# Minibinder mutations against a Xanthomonadales response regulator

The target is a response regulator transcription factor from Xanthomonadales, possibly a single domain of it.

Target sequence: MKILLIEDDADKAREIVDFVKEFRGSLEVDEVRSFNSALKAICDRNRTYDAVLLDMSMPNFDVGANEPSGGAQESFAGRDLLMQMKMRRRTAPTIVVTMFDGFGEGNSRVSIENLAEQMSKNFPEFYIGHVYYSQTEDTWKAKLGTLLRGILD

Starting binder sequence: SKSEETARMIREAIREFRNYAEQVARGEYPFASEESKRRTFRGQKEGFLEYLEYLYERLEEELEREQ

Predicted structure:
């Protein structure tokens, strides 16, 4: 069984991978750090994923010689990826794992709960739910484990 | 047939993007800012057009093989 982790924060990615391996040591985890790398992984016909772990905010490109900054962070990039997955019929059960309880600026700020409601309405076939990640608390592990067990068992 | 299947995939992709565009136009698809809205819509349009080009190329090849 294979999981795609889409997360650009190295510390958060390491904690999630460590938990996934602890949860079930036989799981393989592919990691990508940008929207474009995620889309390439999802569209690769030689790859199938049993679950996708997805951050809401990410850069458009990986940091490298051609794109040193990775591009601007897009606050709702995770939702945008779900739309591309649906449109291309390249879907897998998806859990959003995010550090933020709200997105956007000023009068346009949107809560994670409002975004989750929208994602449930628009992507009901494969959007499973969301998990609030915190570096200082481990409560996200219990919720993520429950959701993963529902997908994988 | 394969060409009928690909033609259906084209129809489905167009329907999905149209539904998305209508939600954006009605203000039912929130964005972090007006600048983010423009960038996101452009990116989603570019992804849609790229996928359509792929599907039409597939359809042309399938029609050539089918008699």
């Amino acid at each position: 069984m294979k999981i795609l982790l889409i997360e650009d924060d190295a510390d958060k990615a390491r904690e999630i991978v460590d938990f996934v391996k602890e949860f079930r040591g036989s799981l393989e985890v592919d990691e990508v750090r940008s929207f474009n790398s995620a889309l390439k992984a999802i569209c690769d016909r030689n790859r199938t994923y049993d679950a996708v772990l997805l951050d809401m905010s990410m850069p458009n490109f990986d940091v490298g010689a051609n794109e040193p900054s990775g591009g601007a962070q897009e606050s709702f990039a995770g939702r945008d990826l779900l739309m591309q997955m649906k449109m291309r019929r390249r879907t897998a059960p998806t859990i959003v794992v995010t550090m933020f309880d709200g997105f956007g600026e000023g009068n346009s700020r949107v809560s994670i709960e409002n975004l989750a409601e929208q994602m449930s309405k628009n992507f009901p076939e494969f959007y499973i739910g969301h998990v609030y990640y915190s570096q200082t608390e481990d409560t996200w592990k219990a919720k993520l484990g429950t959701l993963l067990r529902g997908i994988l068992d | 047939s394969k060409s009928e299947e690909t033609a259906r995939m084209i129809r489905e992709a167009i329907r999905e993007f149209r539904n998305y565009a209508e939600q954006v136009a009605r203000g039912e698809y929130p964005f972090a800012s007006e600048e983010s809205k423009r960038r996101t819509f452009r990116g989603q349009k570019e992804g849609f057009l790229e996928y359509l080009e792929y599907l039409y190329e597939r359809l042309e090849e399938e029609l050539e093989r089918e008699q």

All structures and binding outcomes described here come from computation, not from experiment.

## The two helices and their connecting loop

Step 1 makes F17W, Q23L and Y51L in the starting binder, which serves as the baseline. In helix 1, F17 grazes target M87 and Q23 hydrogen-bonds to target N122. In helix 2, Y51 packs against target M87 and R88. Computed for this trio: much weaker binding. No reliable pose emerges. The lost hydrogen bond, the lost tyrosine ring or crowding by tryptophan could each be responsible.

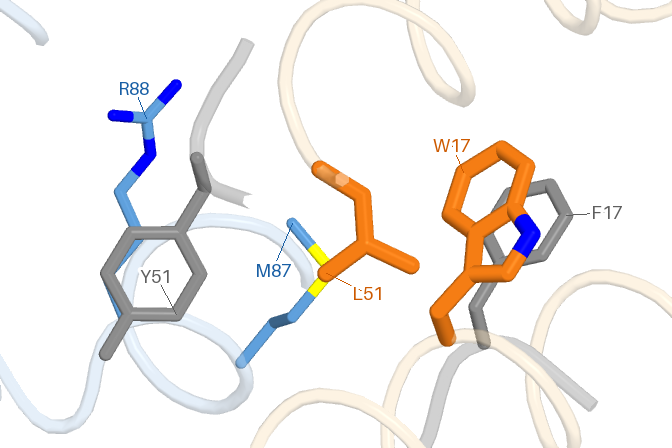
Y51L and F17W overlaid on the baseline pose near target M87 and R88, with old side chains gray, new ones orange and target residues blue. These views use one predicted model apiece and draw its polar contacts as dashes; the description keeps to bonds found in a majority of the models.

Step 2 pairs Y20I in helix 1 with F48M in helix 2. The original rings rest on target M83 and M87, respectively. In the prediction, the change seems to hurt badly, leaving the binder without a dependable placement. Both replacements are hydrophobic, which suggests that these methionines favor the broad face of an aromatic ring.

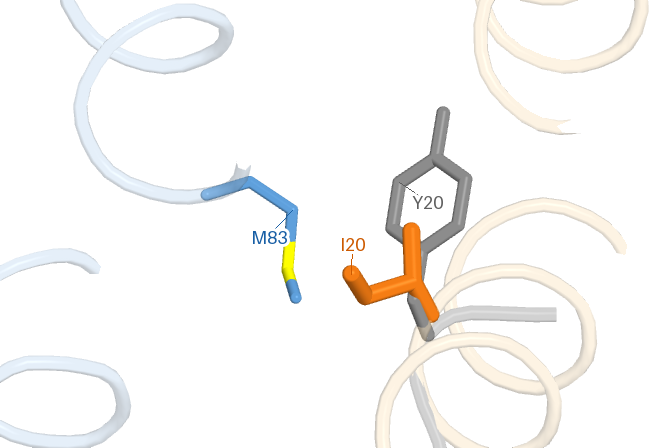
Y20I overlaid on the baseline pose beside target M83.

Step 3 combines A32S and Q44L. Loop residue A32 lies against target F76, while Q44 in helix 2 packs against target D80 and M83 and hydrogen-bonds to the D80 backbone and to Q84. There is reason to expect that the pair makes binding far weaker. The complex cannot be modelled with confidence. Leucine cannot make glutamine's side-chain hydrogen bonds, and serine puts a hydroxyl beside a nonpolar ring.

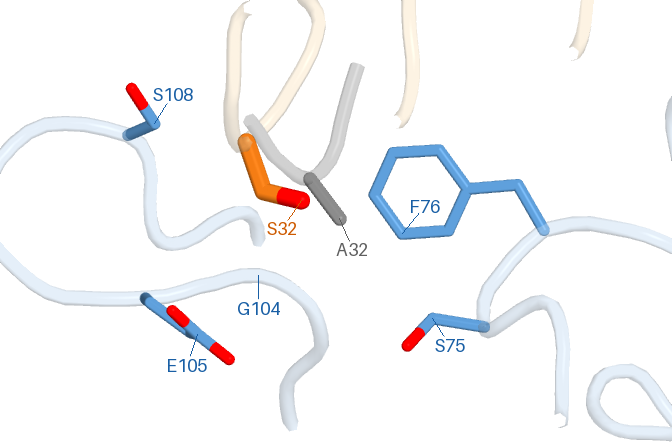
A32S overlaid on the baseline pose near target S75, F76 and S108.

Step 4 introduces A13S, P30L and A32L. A13 in helix 1 only brushes target M87. In the loop, P30 makes a backbone hydrogen bond to target R79 and packs against target V110 and Q118, and A32 meets target F76. These mutations are expected to lower affinity sharply. The pose becomes uncertain, perhaps because the loop loses proline's rigidity while taking on two bulky leucines.

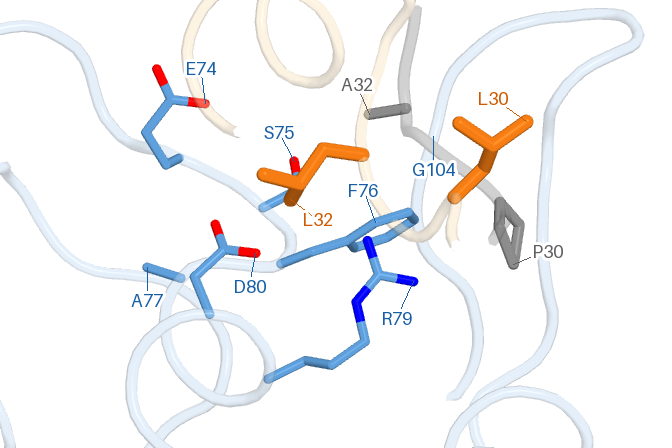
P30L and A32L overlaid on the baseline pose near target F76, R79 and D80.

## Helix positions facing target M83 to R88

Step 5 tests E16K with Q44N. E16 in helix 1 packs against target K86 and forms a salt bridge with it, and Q44 contacts target D80, M83 and Q84. With this pair, the binder may well bind much less avidly, according to the model. No convincing arrangement is found. Lysine would face a like charge, and asparagine may be too short to reach glutamine's partners.

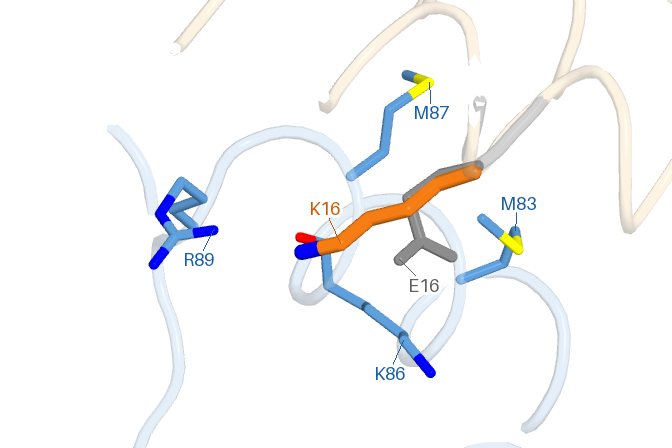
E16K overlaid on the baseline pose near target K86 and R89.

Step 6 joins E16D to E28L. E16 is the salt-bridge partner of target K86, and loop residue E28 makes only glancing contact with target Q118. Computed for these mutations: greatly weakened binding. D16 pairs with target R89 instead, L28 makes a backbone hydrogen bond to target Q118, and binder F17 settles against target M87. These gains apparently fail to make up for losing the K86 contact or the charge at binder position 28.

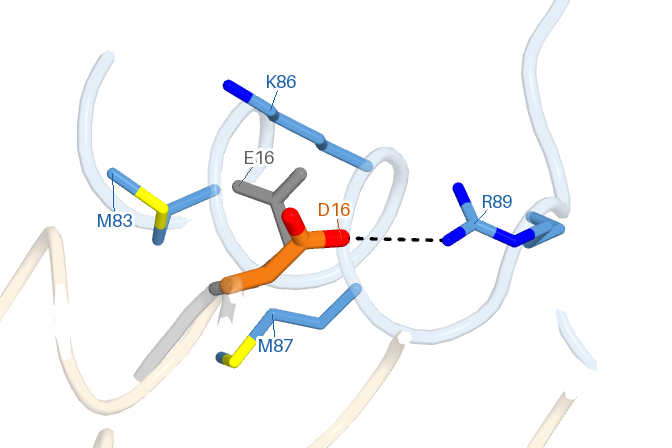
E16D with target M83, K86, M87 and R89.

Step 7 makes F48N and Y51V in helix 2. Both original rings cover target M87, and Y51 also reaches target R88. The change seems to do serious harm to predicted binding, and the binder has no trustworthy pose. A small polar residue and a short branched one probably leave too much of the methionine uncovered.

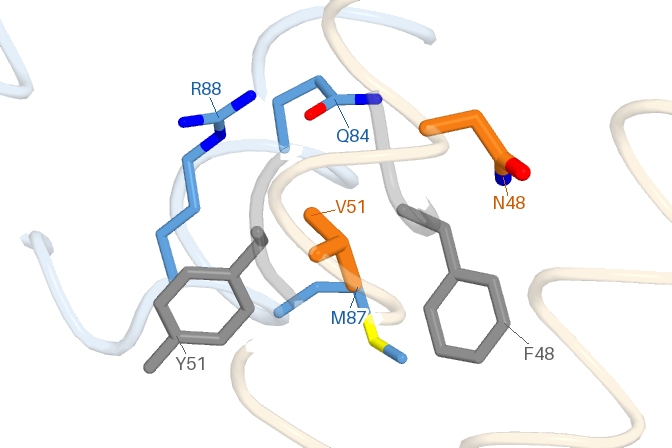
Y51V and F48N near target Q84, M87 and R88.

## The interface rim and the loop

Step 8 combines R8E and Y54L. Binder R8 has no consistent target partner, and Y54 in helix 2 just skims target R45. There is reason to expect that the pair makes binding stronger, and it becomes the baseline. E8 lightly touches target R89, L54 has no persistent contact, and binder R39 gains packing against target A72. These small differences do not clearly explain the gain, although an acid should suit the neighborhood of R89 better than an arginine.

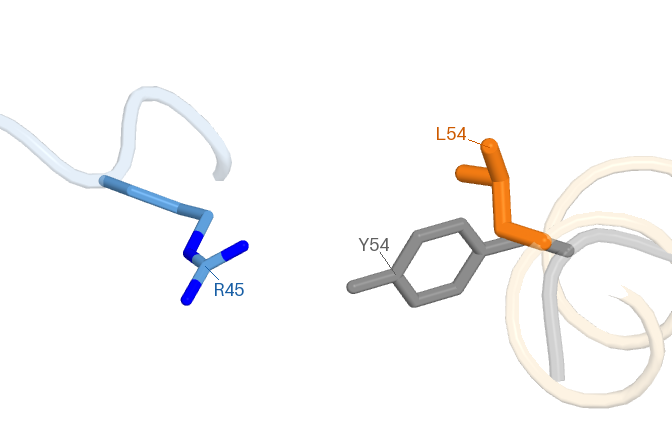
Y54L beside target R45.

Step 9 introduces A32P and E50K. In the current baseline, A32 makes a backbone hydrogen bond to target S108, and E50 in helix 2 forms a salt bridge with target R88. The two mutations are expected to raise affinity, and both are carried forward. P32 packs against target S75 and F76, while K50 has no stable partner. Binder E12 and F17 gain packing against target R89 and M87, respectively, and binder Y29 loses a hydrogen bond to target R79. Proline may hold the loop in a favorable shape, and the R88 salt bridge appears dispensable here.

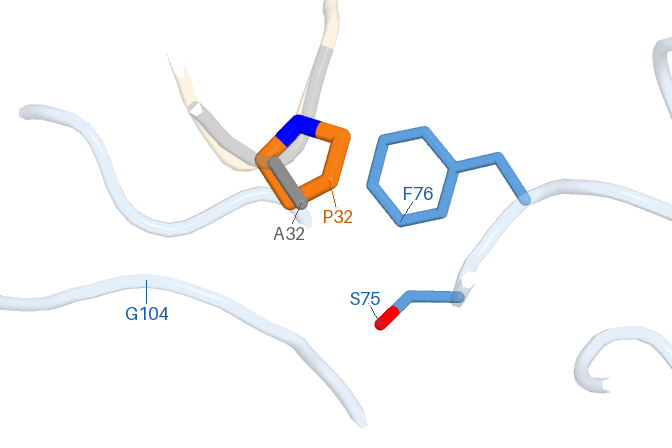
A32P with target S75, F76 and G104.

Step 10 makes M9E, P30Q and P32M. M9 in helix 1 rests against target R89. P30 contacts target R79 and V110, and P32 contacts target S75 and F76. With these mutations, the modelled binder may well hold the target far less tightly. Its position can no longer be assigned reliably. Removing both prolines plausibly loosens the loop, outweighing any attraction between E9 and target R89.

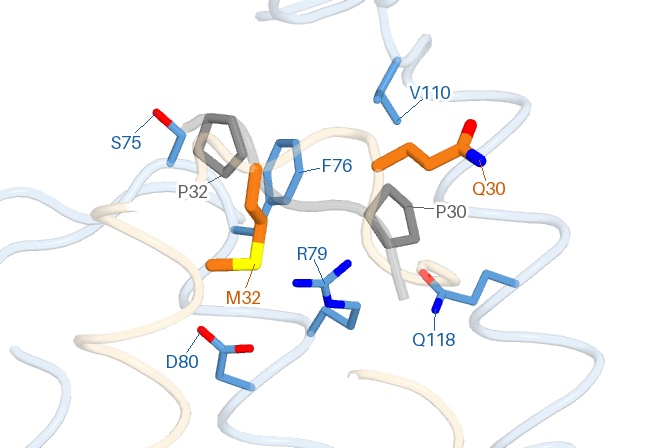
P32M and P30Q overlaid on the baseline pose near target F76, R79 and V110.

Step 11 tests Y29Q, R39K and R58Q. Loop residue Y29 packs against target R79 and Q118. In helix 2, R39 touches target A72 and forms a salt bridge with target E74, while R58 sits near the like-charged target R45. Computed for this set: much poorer binding. Q29 hydrogen-bonds to target R79, K39 keeps the salt bridge, and Q58 has no regular contact. Binder Q44 gains packing against target D80 and M83, but binder F17, S36 and T40 lose contacts with target M87, E74 and D80, respectively. Losing the ring at position 29 and shortening the side chain at 39 may loosen the fit.

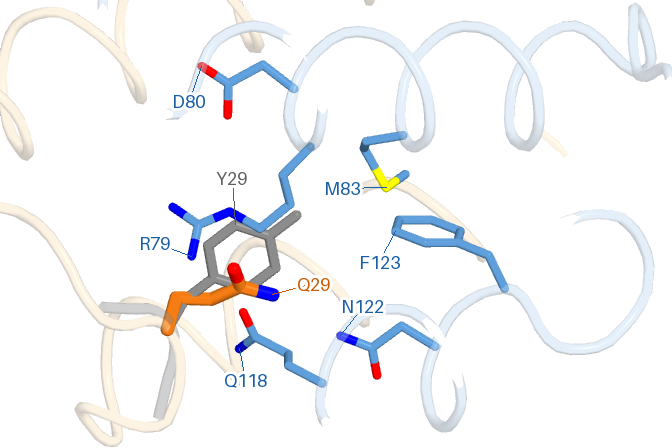
Y29Q near target R79, D80, Q118 and F123.

## Helix 2 and the neighboring loop

Step 12 pairs Q44R with R58D. Q44 now hydrogen-bonds to the target D80 backbone and to target Q84, against which it also packs. R58 lies close to target R45. The change seems to hurt predicted binding severely, and no credible pose remains. Aspartate should complement R45, so the likelier problem is fitting a long, charged arginine into glutamine's place.

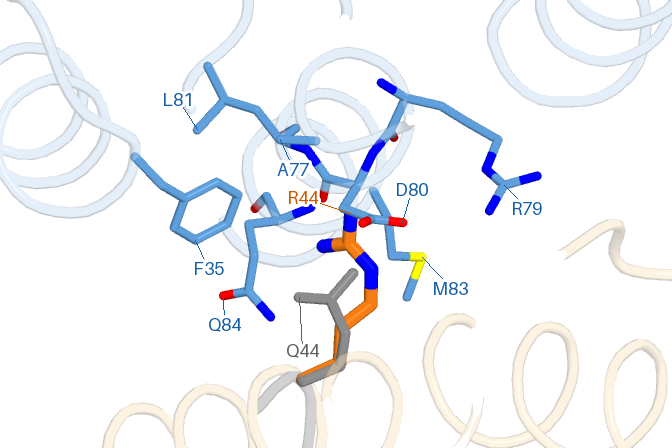
Q44R overlaid on the baseline pose among target F35, D80, M83 and Q84.

Step 13 makes Q44S and R58I, again replacing the binder's hydrogen-bonding partner for target D80 and Q84 and its positive charge near target R45. There is reason to expect that this makes binding much weaker. The predicted placement is unreliable. Serine is polar but probably too short to bridge the gap, and relieving the charge repulsion does not rescue the design.

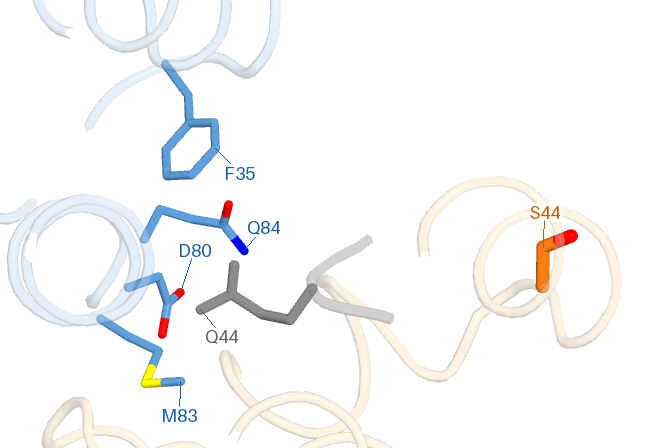
Q44S overlaid on the baseline pose near target D80, M83 and Q84.

Step 14 introduces Y29W, G43F and G47L. Y29 lies against target R79 and Q118. In helix 2, G43 has no lasting contact, and G47 only grazes target Q84, M87 and R88. These mutations are expected to increase affinity, and all three enter the baseline. W29 packs against target R79 and F123 and hydrogen-bonds to target D80. F43 meets target F35, N60 and F61, and L47 meets target F35, L39 and Q84. Binder Q44 gains packing against target M83, although it and binder T40 lose their contacts with target D80.

The new helix side chains appear to cover a hydrophobic patch that the glycines left open, and replacing glycine should also steady the helix. No variant separates these effects from that of the tryptophan.

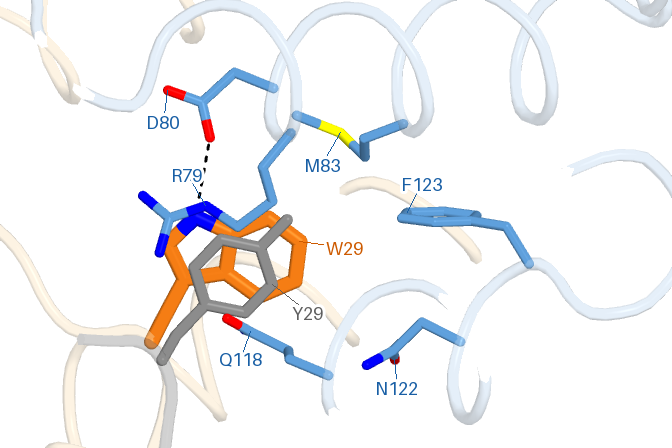
Y29W with target R79, D80, M83 and F123.

Step 15 combines F31Q and R39Y. Loop residue F31 is in marginal contact with target F76 and R79, and R39 forms the salt bridge with target E74. With this pair, the binder may well bind far less avidly, as modelled. No well-defined complex results. Tyrosine cannot replace the positive charge, and F31 may support the loop despite touching the target so little.

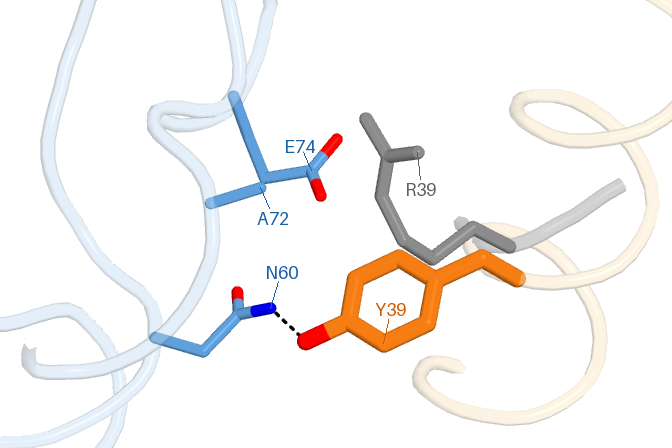
R39Y near target N60, A72 and E74.

Step 16 makes W29E and R58K. W29 contacts target R79, D80 and F123, and R58 remains near target R45. Computed for the pair: a large loss of binding. The pose is unresolved. Lysine preserves the charge at 58, so suspicion falls on glutamate, which removes the ring and brings a negative charge toward target D80.

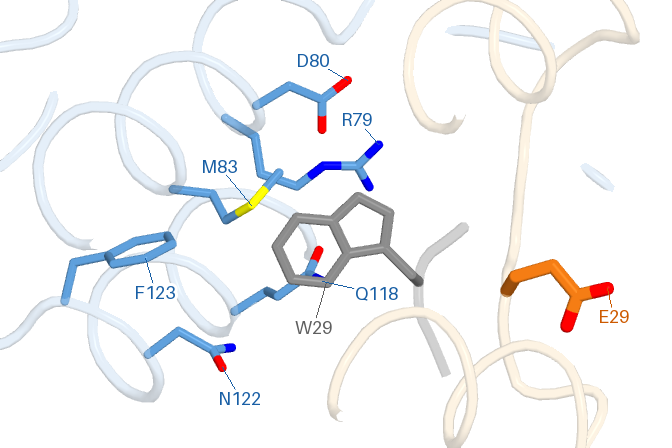
W29E overlaid on the baseline pose near target R79, D80 and F123.

## Contacts along both helices

Step 17 tests A13V, R39H and Y51F. A13 brushes target M87, R39 pairs with target E74, and Y51 lies against target M87 and R88. The change seems to hurt substantially in the prediction. The binder shifts, H39 hydrogen-bonds to target N60, and neither V13 nor F51 keeps a consistent contact. Binder F17, W29 and S36 lose target M87, F123 and E74, respectively. Histidine is short and mostly neutral, so it may fail to anchor the helix at E74, though the other mutations could also drive the shift.

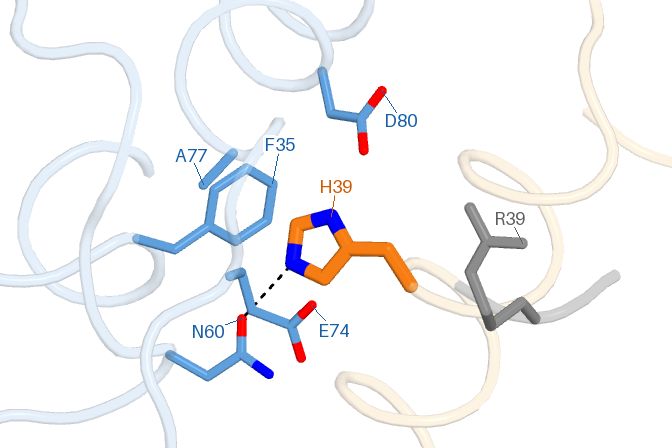
R39H near target N60, E74 and D80, with the old binder laid onto the new pose.

Step 18 pairs E16D with L47F. E16 packs against target K86 and M87 and forms a salt bridge with K86, while L47 sits against target F35, L39 and Q84. There is reason to expect that these mutations make binding far weaker. D16 retains only the M87 contact. F47 keeps target F35 and L39 and makes a backbone hydrogen bond to target R88, but loses Q84, and binder Y51 comes off target M87. Aspartate again seems too short for K86, and the larger ring may disturb neighboring packing.

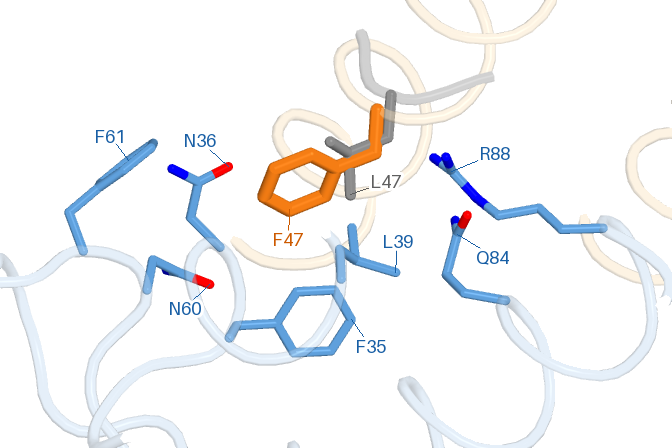
L47F among target F35, L39, Q84 and R88.

Step 19 makes Y20N and Q44I. Both original residues pack against target M83, and Q44 also hydrogen-bonds to target Q84. These mutations are expected to reduce affinity greatly. The model gives no secure pose, plausibly because asparagine covers little of the methionine and isoleucine cannot supply the hydrogen bond.

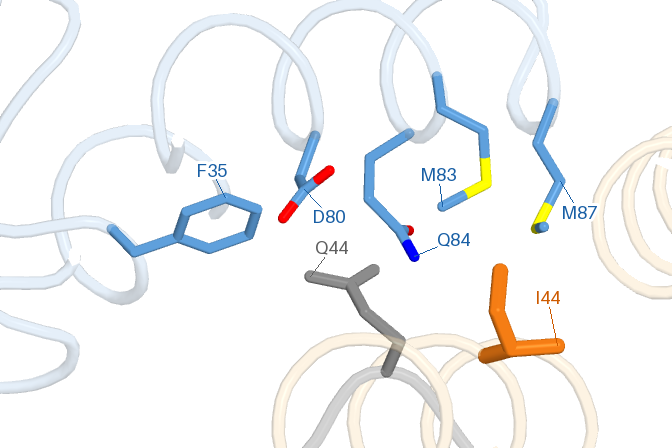
Q44I overlaid on the baseline pose near target D80, M83 and Q84.

## The resulting interface

The best design is the baseline from step 14, carrying R8E, Y29W, A32P, G43F, G47L, E50K and Y54L. It has a confidently modelled interface and is predicted to bind far better than the starting binder.

Final binder sequence: SKSEETAEMIREAIREFRNYAEQVARGEWPFPSEESKRRTFRFQKELFLKYLELLYERLEEELEREQ

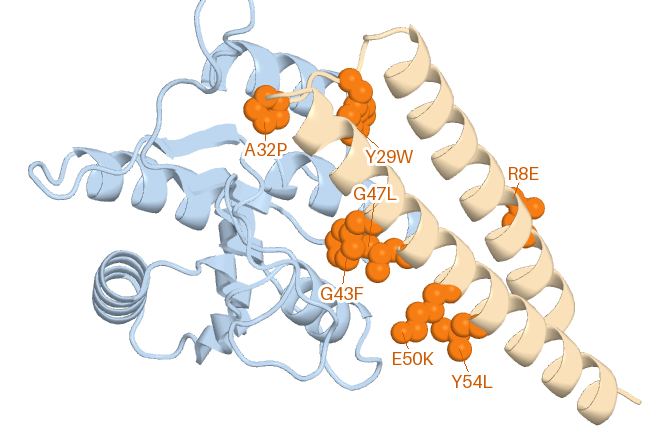
The final complex, with the target pale blue, the binder pale orange and side chains that differ from the start shown as orange spheres.

Every step changes several residues, so preferences at single positions remain inferences. The predictions favor broad nonpolar coverage of the target: binder Y20 on M83, binder F17, F48 and Y51 on M87, and binder F43 and L47 on the patch formed by F35, L39 and F61. In the loop, they favor a large aromatic at 29 against target R79 and F123, with prolines at 30 and 32 against target V110 and F76.

The favored polar contacts need both reach and the matching chemistry. Binder E16 and E12 pair with target K86 and R89, while binder R39 and S36 engage target E74. Binder Q44 hydrogen-bonds to target Q84, and all five variants that replace it lose a reliable pose.

The predictions argue against replacing Q44, shortening or reversing the charge of E16, exchanging R39, removing the loop prolines or giving up the aromatic rings at 20, 29, 48 and 51. Relieving the repulsion between binder R58 and target R45 remains untested on its own, and it compensates for none of the mutations that accompany it.